User: The target is a DUF7683 domain-containing protein from Streptomyces.

Target sequence: MKYVVVSYDKVSEAVEEETDVSSVGAERLAELIGVPVERLVDAYPLEERHRAALSAWAGLTFAADVYDYFLEVEAD

Starting antibody Fv: VH: EVQLVQSGAEVKKPGESLKISCKGSGYTFTDDAIGWVRQMPGKGLEWMGMIYPSELSTYYSEKFKVQVTISADKSISTAYLQWSSLKASDTAMYYCARINFYDYPPTAYWGQGTLVTVSS VL: DIVMTQTPLSLSVTPGQPASISCRSSQSLERPKGGYNLHWYLQKPGQSPQLLIYELSNRFSGVPDRFSGSGSGTDFTLKISRVEAEDVGVYYCMQIDRFHATFGQGTKVEIK

Co-folded model of the target and the binder:
């Protein structure tokens, strides 16, 4: 299982970018989202508090005025 | 404890504007999305769109994208559905629903509905 | 958009008998880690819709155990093991994604 941050253009809703954040660890990502790790199975909207943590942990840069961001689970 | 309270029924004429409301209480309004659902008389439920109130991001069903405006006022925990020019075909029951992507079970909380009647 | 198709659209059931409602999606609703983004609602006459089953098979709080959900891929079923008078109404399947949701057309359940 691979965890990715996916950006979606706010106007077109098309995927712009995917960034692998699996190195953060499933348990930390689940705690950030507020679900048990065994429930971290869907696409989760990333709000300012989530994006701030991911910037700190994984160095991601967010342009939230242009894109919507989700934490998603992908099969390897 | 969670409640969504919608504004009262409306009787309007074609061409008039309208803004109906959905006030959330018993939870942190900005943590969850608010969806809007139309039910025409004797018909099924139709998804219209939703808003994430934290950052006011809005997403519309293609059918409704140019027909309505969805908005919110975070300071009073209220979402809105709005028409600039009503048509007789807008006669329907309109529901708001809380959408929670973070907790289980997903949201099941609905407003009581707002009946909009548009007739000449 | 994902299309949700329900059958039958109307169902007349003798009290105490089982009922079965089918829902089909135009594309798979299965998540990468497993599980399904499919939900069932009941709208009783004159009321707002209420959640019955979430994520394929989980009963919402207060929903009697005579209600069960199942399925896989694109084919889903809601079953009522013994229909009671209070089960009358319109049943909807629904999926919701990041930006959009869709409902099935609804299945009206009546007592005969």
């Amino acid at each position: 299982m691979k965890y990715v941050v996916v950006s979606y253009d706010k106007v077109s809703e098309a995927v712009e970018e995917e960034t692998d954040v699996s190195s953060v660890g499933a348990e930390r990502l689940a705690e950030l989202i507020g679900v048990p790790v065994e429930r971290l199975v869907d696409a989760y909207p990333l709000e300012e508090r989530h994006r701030a943590a991911l910037s700190a942990w994984a160095g991601l840069t967010f342009a939230a005025d242009v894109y919507d961001y989700f934490l998603e689970v992908e099969a390897d | 404890e969670v409640q969504l309270v919608q504004s009262g029924a409306e009787v309007k004429k074609p061409g008039e504007s309208l803004k109906i409301s959905c006030k959330g209480s018993g939870y942190t309004f900005t943590d969850d999305a608010i969806g809007w659902v139309r039910q025409m008389p004797g018909k099924g439920l139709e998804w219209m769109g939703m808003i994430y109130p934290s950052e006011l991001s809005t997403y519309y069903s293609e059918k409704f994208k140019v027909q309505v405006t969805i908005s919110a006022d975070k300071s009073i925990s209220t979402a809105y559905l709005q028409w600039s020019s009503l048509k007789a075909s807008d006669t329907a029951m309109y529901y708001c629903a809380r959408i929670n992507f973070y907790d289980y079970p997903p949201t099941a909380y609905w407003g009581q509905g707002t009946l909009v009647t548009v007739s000449s | 958009d994902i299309v949700m198709t329900q059958t039958p659209l109307s169902l007349s059931v003798t009290p105490g008998q089982p009922a079965s409602i089918s829902c089909r999606s135009s594309q798979s609703l299965e998540r990468p880690k497993g599980g399904y983004n499919l939900h069932w609602y009941l709208q009783k006459p004159g009321q707002s819709p209420q959640l019955l089953i979430y994520e394929l098979s989980n009963r919402f709080s207060g929903v009697p155990d005579r209600f069960s959900g199942s399925g896989s891929g694109t084919d889903f079923t809601l079953k009522i093991s013994r229909v009671e008078a209070e089960d009358v109404g319109v049943y909807y399947c629904m999926q919701i994604d990041r930006f959009h949701a869709t409902f099935g057309q609804g299945t009206k359940v009546e007592i005969k």

Advisor: Nothing here is measured in an assay; the structures and all effects on binding are a model's predictions.

User: I number each chain sequentially, with H: for heavy, L: for light and no prefix for the target. Tell me whether H:Y102D/H:D103S/L:R98V affects binding.

Advisor: It seems to: predicted binding weakens greatly, so the starting design stays. There, H:Y102 in CDR-H3 rests against Y44, P45 and H50 and hydrogen-bonds to the P45 backbone. L:R98 in CDR-L3 lies on Y8, A43 and F70, hydrogen-bonds to Y8 and forms a salt bridge with E72. H:D103 has no stable contact. The candidate cannot be placed reliably on the target. Losing the ring and the arginine is a plausible cause, but their effects cannot be separated.

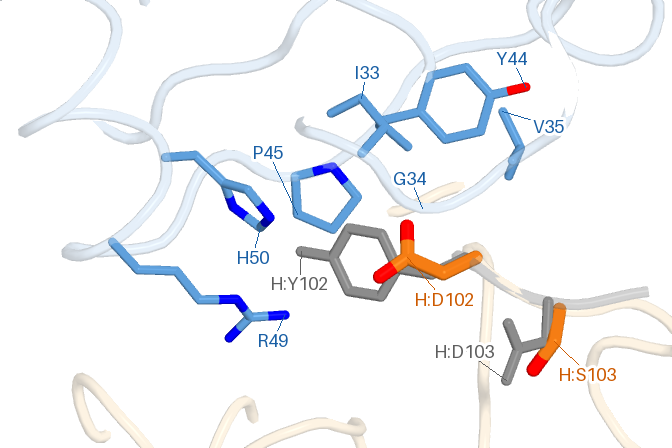
H:Y102D/H:D103S overlaid on the earlier pose near Y44, P45 and H50, with old side chains gray, new ones orange and target residues blue. The close-ups each come from a single predicted structure, whose polar contacts are dashed; the discussion ignores those that don't recur across predictions.

User: Is binding gained or reduced with L:K33G?

Advisor: Gained, in the prediction, making this the best design so far. The CDR-L1 lysine contacts M1, V41 and V73 and hydrogen-bonds to Y3 and the L40 backbone. Glycine only grazes that patch, and L:P32 loosens from V73 and E74. Lost contacts don't explain a gain; perhaps glycine lets the loop relax.

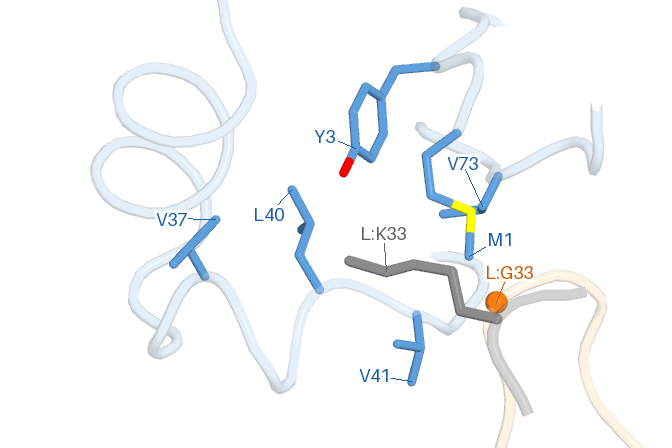
L:K33G beside M1, Y3, L40, V41 and V73.

User: Up, down, or flat: binding after L:G33E?

Advisor: Down, as modelled, so glycine stays. Glutamate sits more closely against V41 and V73, but L:R31 loses its contact with V41. A carboxylate may be a poor match for these nonpolar valines.

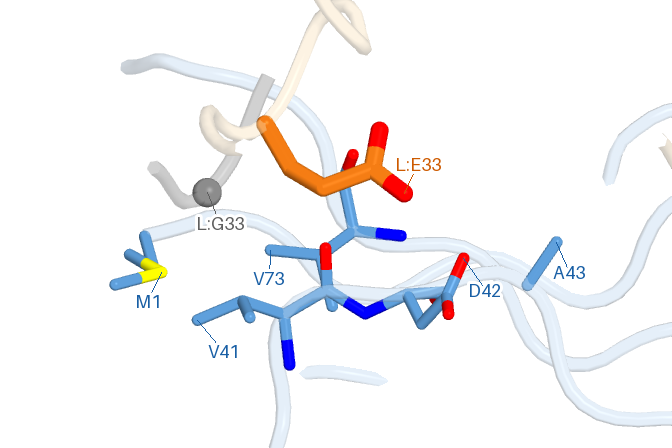
L:G33E near V41, D42 and V73.

User: Suppose L:F99K is introduced. What happens to binding?

Advisor: It is expected to weaken sharply. The CDR-L3 phenylalanine lies against Y8 and F70, whereas lysine keeps only F70. Other contacts form elsewhere, but the H:D31 salt bridge to R49 and the H:S57 hydrogen bond to K10 disappear. This aromatic patch probably suits a ring better than a flexible, charged chain.

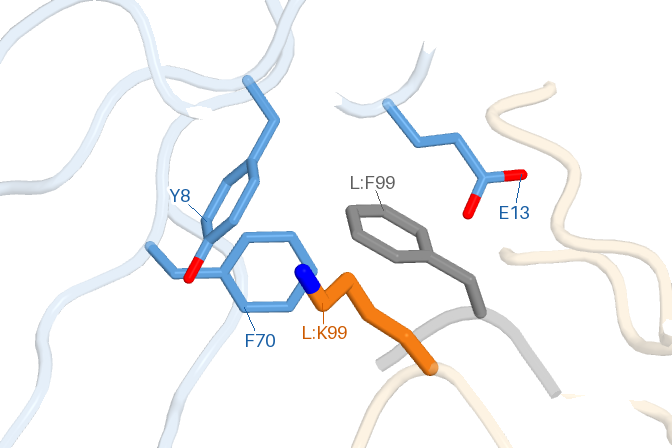
L:F99K with Y8, E13 and F70.

User: Tell me whether H:Y102N affects binding.

Advisor: It seems to: predicted binding weakens. In the best design so far, the tyrosine nestles among I33, Y44, P45 and H50 and bonds to the P45 backbone. Asparagine merely brushes I33, G34, V35 and Y44, and is probably too short and polar to fill the site.

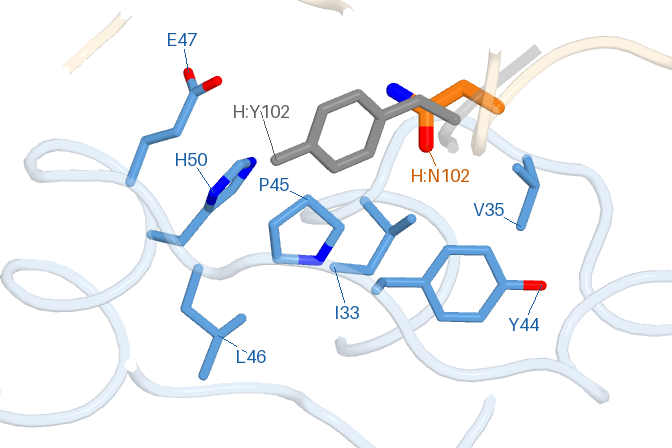
H:Y102N near I33, Y44, P45 and H50.

User: Is binding gained or reduced with H:Y102F/L:G34K/L:R98K?

Advisor: Greatly reduced, the model predicts. H:F102 preserves the ring contacts but lacks the hydroxyl that bonds to the P45 backbone. L:K34 leans on V41, which glycine hardly reaches, while L:R31 loses that contact. L:K98 retains the arginine's interactions, including the E72 salt bridge. These modest changes don't readily explain so large a drop, and no substitution can be singled out.

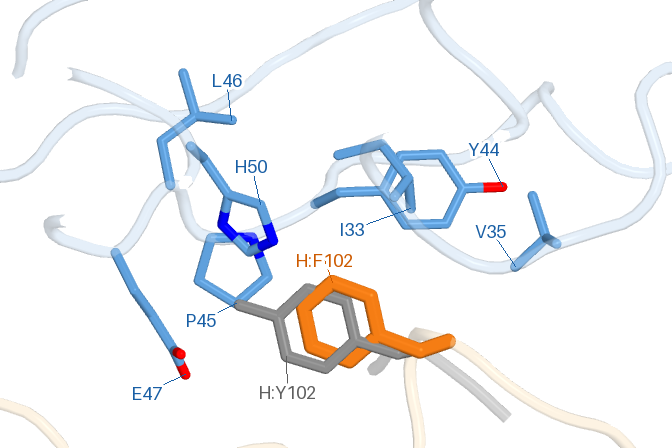
H:Y102F near I33, Y44, P45 and H50.

User: Up, down, or flat: binding after L:R98E?

Advisor: Far down, by prediction. No reliable bound arrangement emerges, so the new contacts are unknown. The arginine pairs with E72, and reversing its charge presumably turns attraction into repulsion while covering less of Y8, A43 and F70.

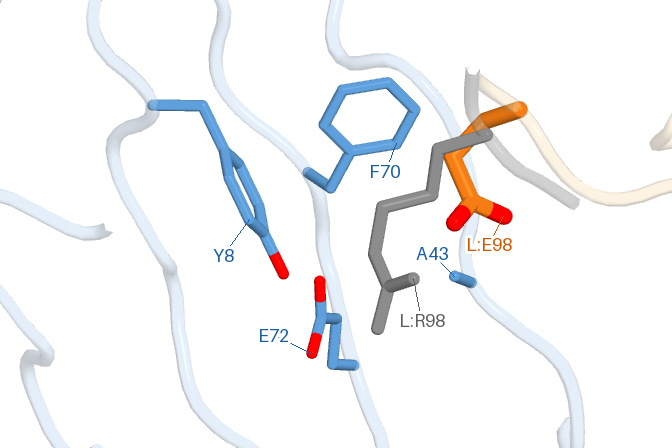
L:R98E overlaid on the earlier pose beside Y8, A43, F70 and E72.

User: Suppose the candidate is H:F101I/H:Y102W/L:P32L. What happens?

Advisor: Binding is predicted to weaken. H:I101 stays against P45, like the phenylalanine. H:W102 keeps I33, Y44 and P45 but loses H50 and the backbone hydrogen bond. L:L32 settles on E74, which proline only skims. Elsewhere, H:D31 parts from R49 and H:S57 from K10. The bulkier tryptophan may fit poorly, though this candidate doesn't isolate it.

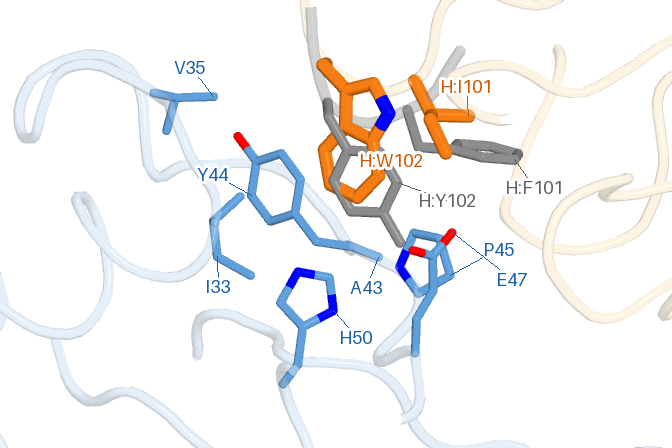
H:F101I/H:Y102W near I33, Y44, P45 and H50.

User: Tell me whether L:R98I affects binding.

Advisor: It seems to: modelled binding weakens greatly. Isoleucine still touches Y8, A43 and F70, but offers neither the hydrogen bond to Y8 nor the salt bridge to E72. That suggests nonpolar contact alone is not enough here.

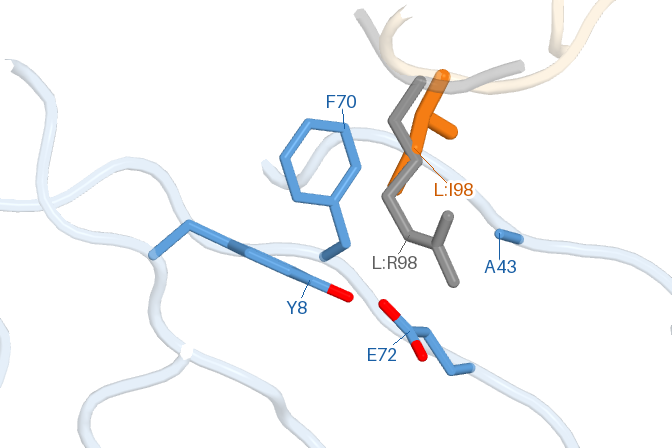
L:R98I with Y8, A43, F70 and E72.

User: Is binding gained or reduced with H:E55D/L:G33S/L:D97K?

Advisor: Reduced, according to the model. In CDR-H2, the shorter H:D55 trades a salt bridge with R51 for one with K10, and sits near the like charge of D68 instead of E47. L:S33 adds contact with M1 and V41 and bonds to the V41 backbone, while L:R31 loses its salt bridge to D42. Neither L:D97 nor L:K97 engages the target steadily. The disturbed charge pairs may outweigh the additions, but the cause is unresolved.

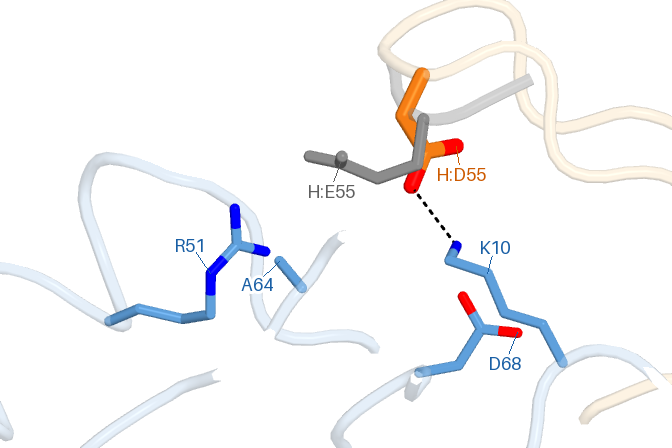
H:E55D with K10, R51, A64 and D68.

User: Up, down, or flat: binding after H:P106Q?

Advisor: Up, in the prediction, so it joins L:K33G in the best design so far. The CDR-H3 proline has no lasting target contact, and glutamine only just reaches D42. However, H:Y104 gains a hydrogen bond to D42. The benefit may be indirect, with removal of the rigid proline letting the loop reposition that tyrosine.

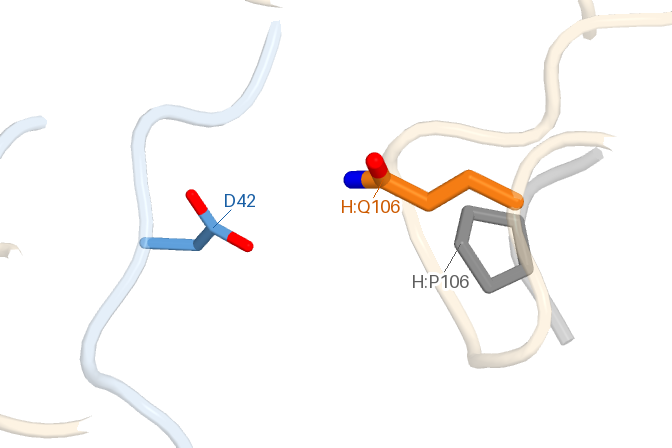
H:P106Q beside D42.

User: Suppose H:Y59F is introduced. What happens to binding?

Advisor: It is expected to weaken. The CDR-H2 tyrosine contacts E13 and D68 and hydrogen-bonds to D68. Phenylalanine keeps only the packing against D68, and elsewhere H:D31 loses R49 and H:Y52 loses F70. The hydroxyl appears useful as a donor on this acidic surface.

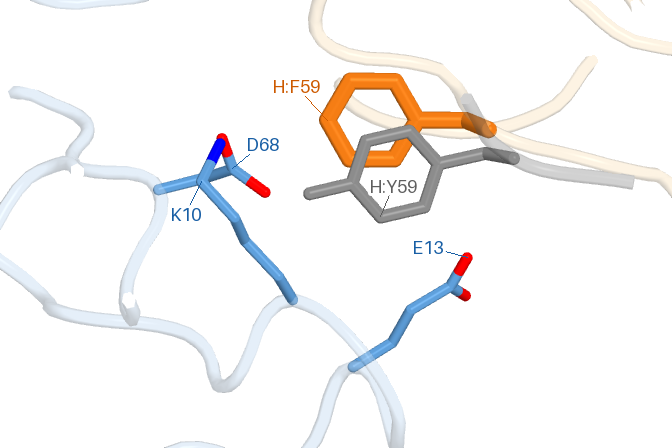
H:Y59F with K10, E13 and D68.

User: Tell me whether H:Y52F/H:F101K/L:R31H affects binding.

Advisor: It doesn't appear to: predicted binding is about the same, and the candidate is not kept. H:F52 retains P45 but loses F70, and H:K101 still lies on P45. L:H31 replaces the D42 salt bridge with a hydrogen bond and adds contact with V41, whose backbone now bonds to that of L:G33. These positions may be tolerant, or gains and losses may cancel.

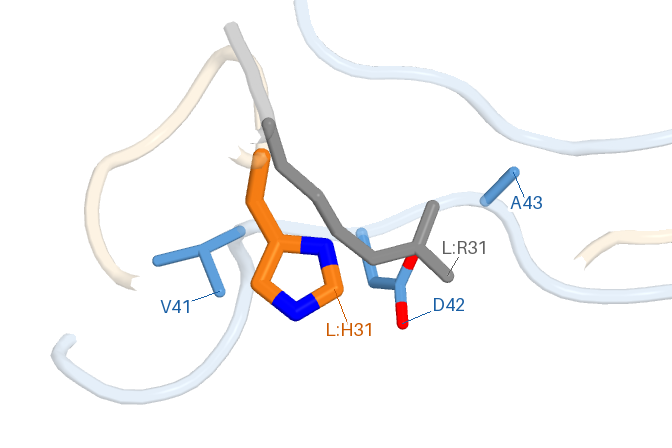
L:R31H near V41, D42 and A43.

User: Is binding gained or reduced with H:Y52R?

Advisor: Gained, as computed, and the substitution is carried forward. This CDR-H2 tyrosine rests on P45 and F70. Arginine keeps P45 and forms salt bridges with E47 and D68. Its long, positive side chain seems well matched to those acids, enough to offset the loss of the H:S57 hydrogen bonds to K10 and D68.

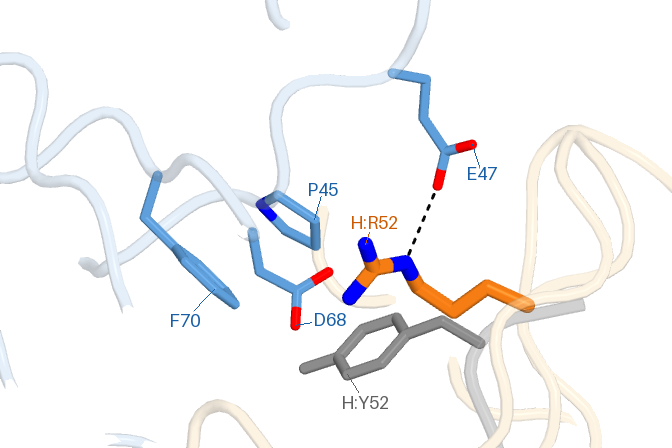
H:Y52R with P45, E47, D68 and F70.

User: Up, down, or flat: binding after L:Y36H?

Advisor: Flat, by prediction, so tyrosine stays. Neither side chain at this CDR-L1 position contacts the target consistently, which fits the lack of effect.

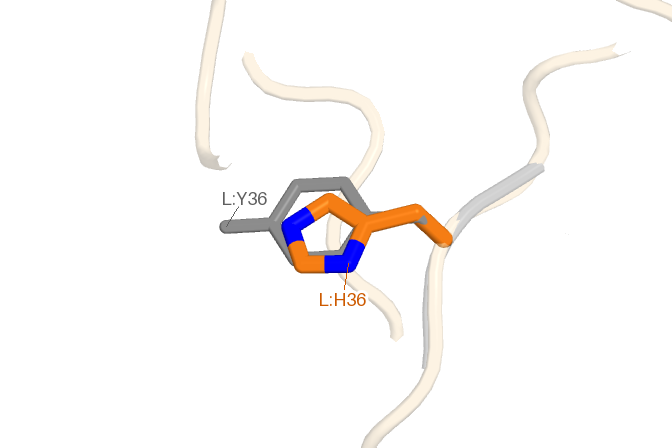
L:Y36H, with no target residue close enough to draw.

User: Suppose the candidate is H:P53V/H:S57N/L:I96L. What happens?

Advisor: Binding is predicted to improve, and all three enter the best design so far. H:S57 scarcely reaches K10, whereas the longer asparagine hydrogen-bonds to it. The other two positions have no stable target contact before or after. Nearby, H:S54 exchanges its hydrogen bond to E47 for simple packing, and H:E55 approaches the like charge of E48. The restored K10 bond may help, but so might changes in loop shape.

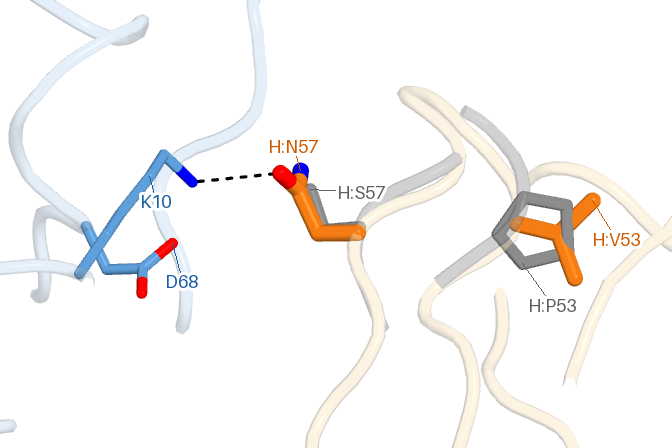
H:P53V/H:S57N with K10 and D68.

User: Tell me whether H:S54G affects binding.

Advisor: It doesn't appear to: modelled binding is about level, so serine stays. Glycine gives up the contact with E47, while H:E55 no longer sits close to E48. Either both changes matter little or they offset each other.

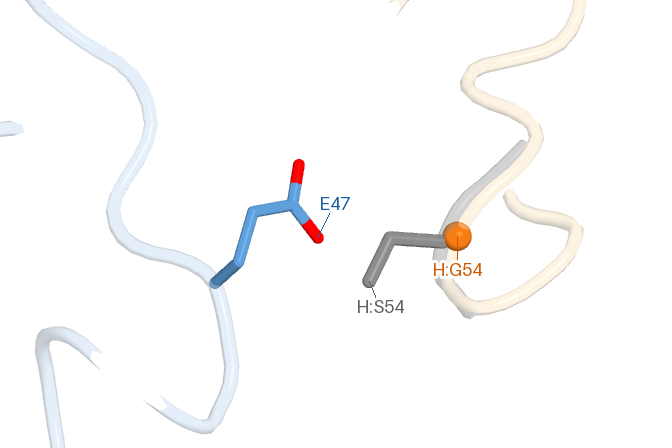
H:S54G beside E47.

User: Is binding gained or reduced with L:F99Y?

Advisor: Reduced, in the prediction. Phenylalanine here contacts Y8, E13, D68 and F70. Tyrosine keeps only D68 and F70, and H:N57 loses its bond to K10, although H:S54 regains one to E47. The added hydroxyl may displace the ring. Lysine at this position also loses Y8, which hints that this contact matters.

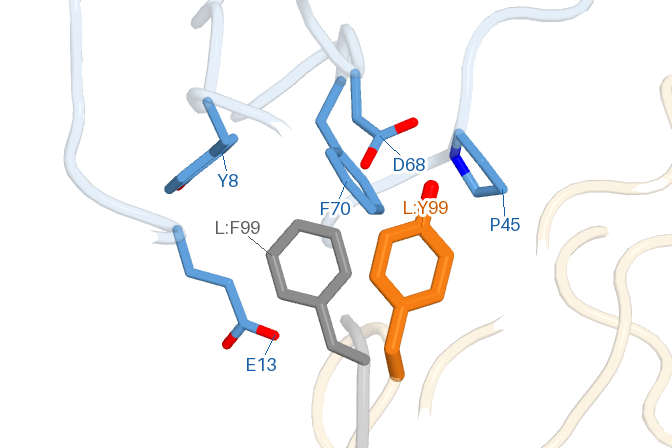
L:F99Y with Y8, E13, D68 and F70.

User: Which design is best overall?

Advisor: The one carrying H:Y52R/H:P53V/H:S57N/H:P106Q/L:K33G/L:I96L. It is predicted to bind far better than the starting design, and its interface is modelled with confidence.

Final sequence: VH: EVQLVQSGAEVKKPGESLKISCKGSGYTFTDDAIGWVRQMPGKGLEWMGMIRVSELNTYYSEKFKVQVTISADKSISTAYLQWSSLKASDTAMYYCARINFYDYPQTAYWGQGTLVTVSS VL: DIVMTQTPLSLSVTPGQPASISCRSSQSLERPGGGYNLHWYLQKPGQSPQLLIYELSNRFSGVPDRFSGSGSGTDFTLKISRVEAEDVGVYYCMQLDRFHATFGQGTKVEIK

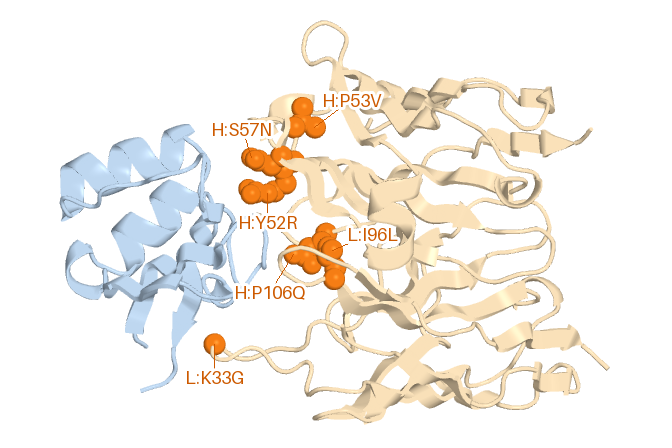
The whole final complex, with the target pale blue, the binder pale orange and side chains that differ from the start as orange spheres.

User: What does this target want from a binder?

Advisor: The predictions favor three anchors. L:R98 covers Y8, A43 and F70 while bonding to Y8 and pairing with E72. L:F99 sets a plain aromatic ring against Y8 and F70. H:Y102 supplies a ring for Y44, P45 and H50 and a hydroxyl for the P45 backbone.

Around them, the predictions favor a long positive side chain, H:R52, between E47 and D68, and the H:Y59 hydroxyl for D68. They also favor L:G33 and H:Q106, possibly through loop shape. H:N57 reaches K10, though its benefit is seen only together with H:V53 and L:L96.

They argue against an acidic or purely nonpolar replacement for L:R98, lysine or tyrosine for L:F99, a small polar residue for H:Y102, and lysine or glutamate for L:G33. Even conservative substitutions call for care, since adding or removing a single hydroxyl can weaken predicted binding.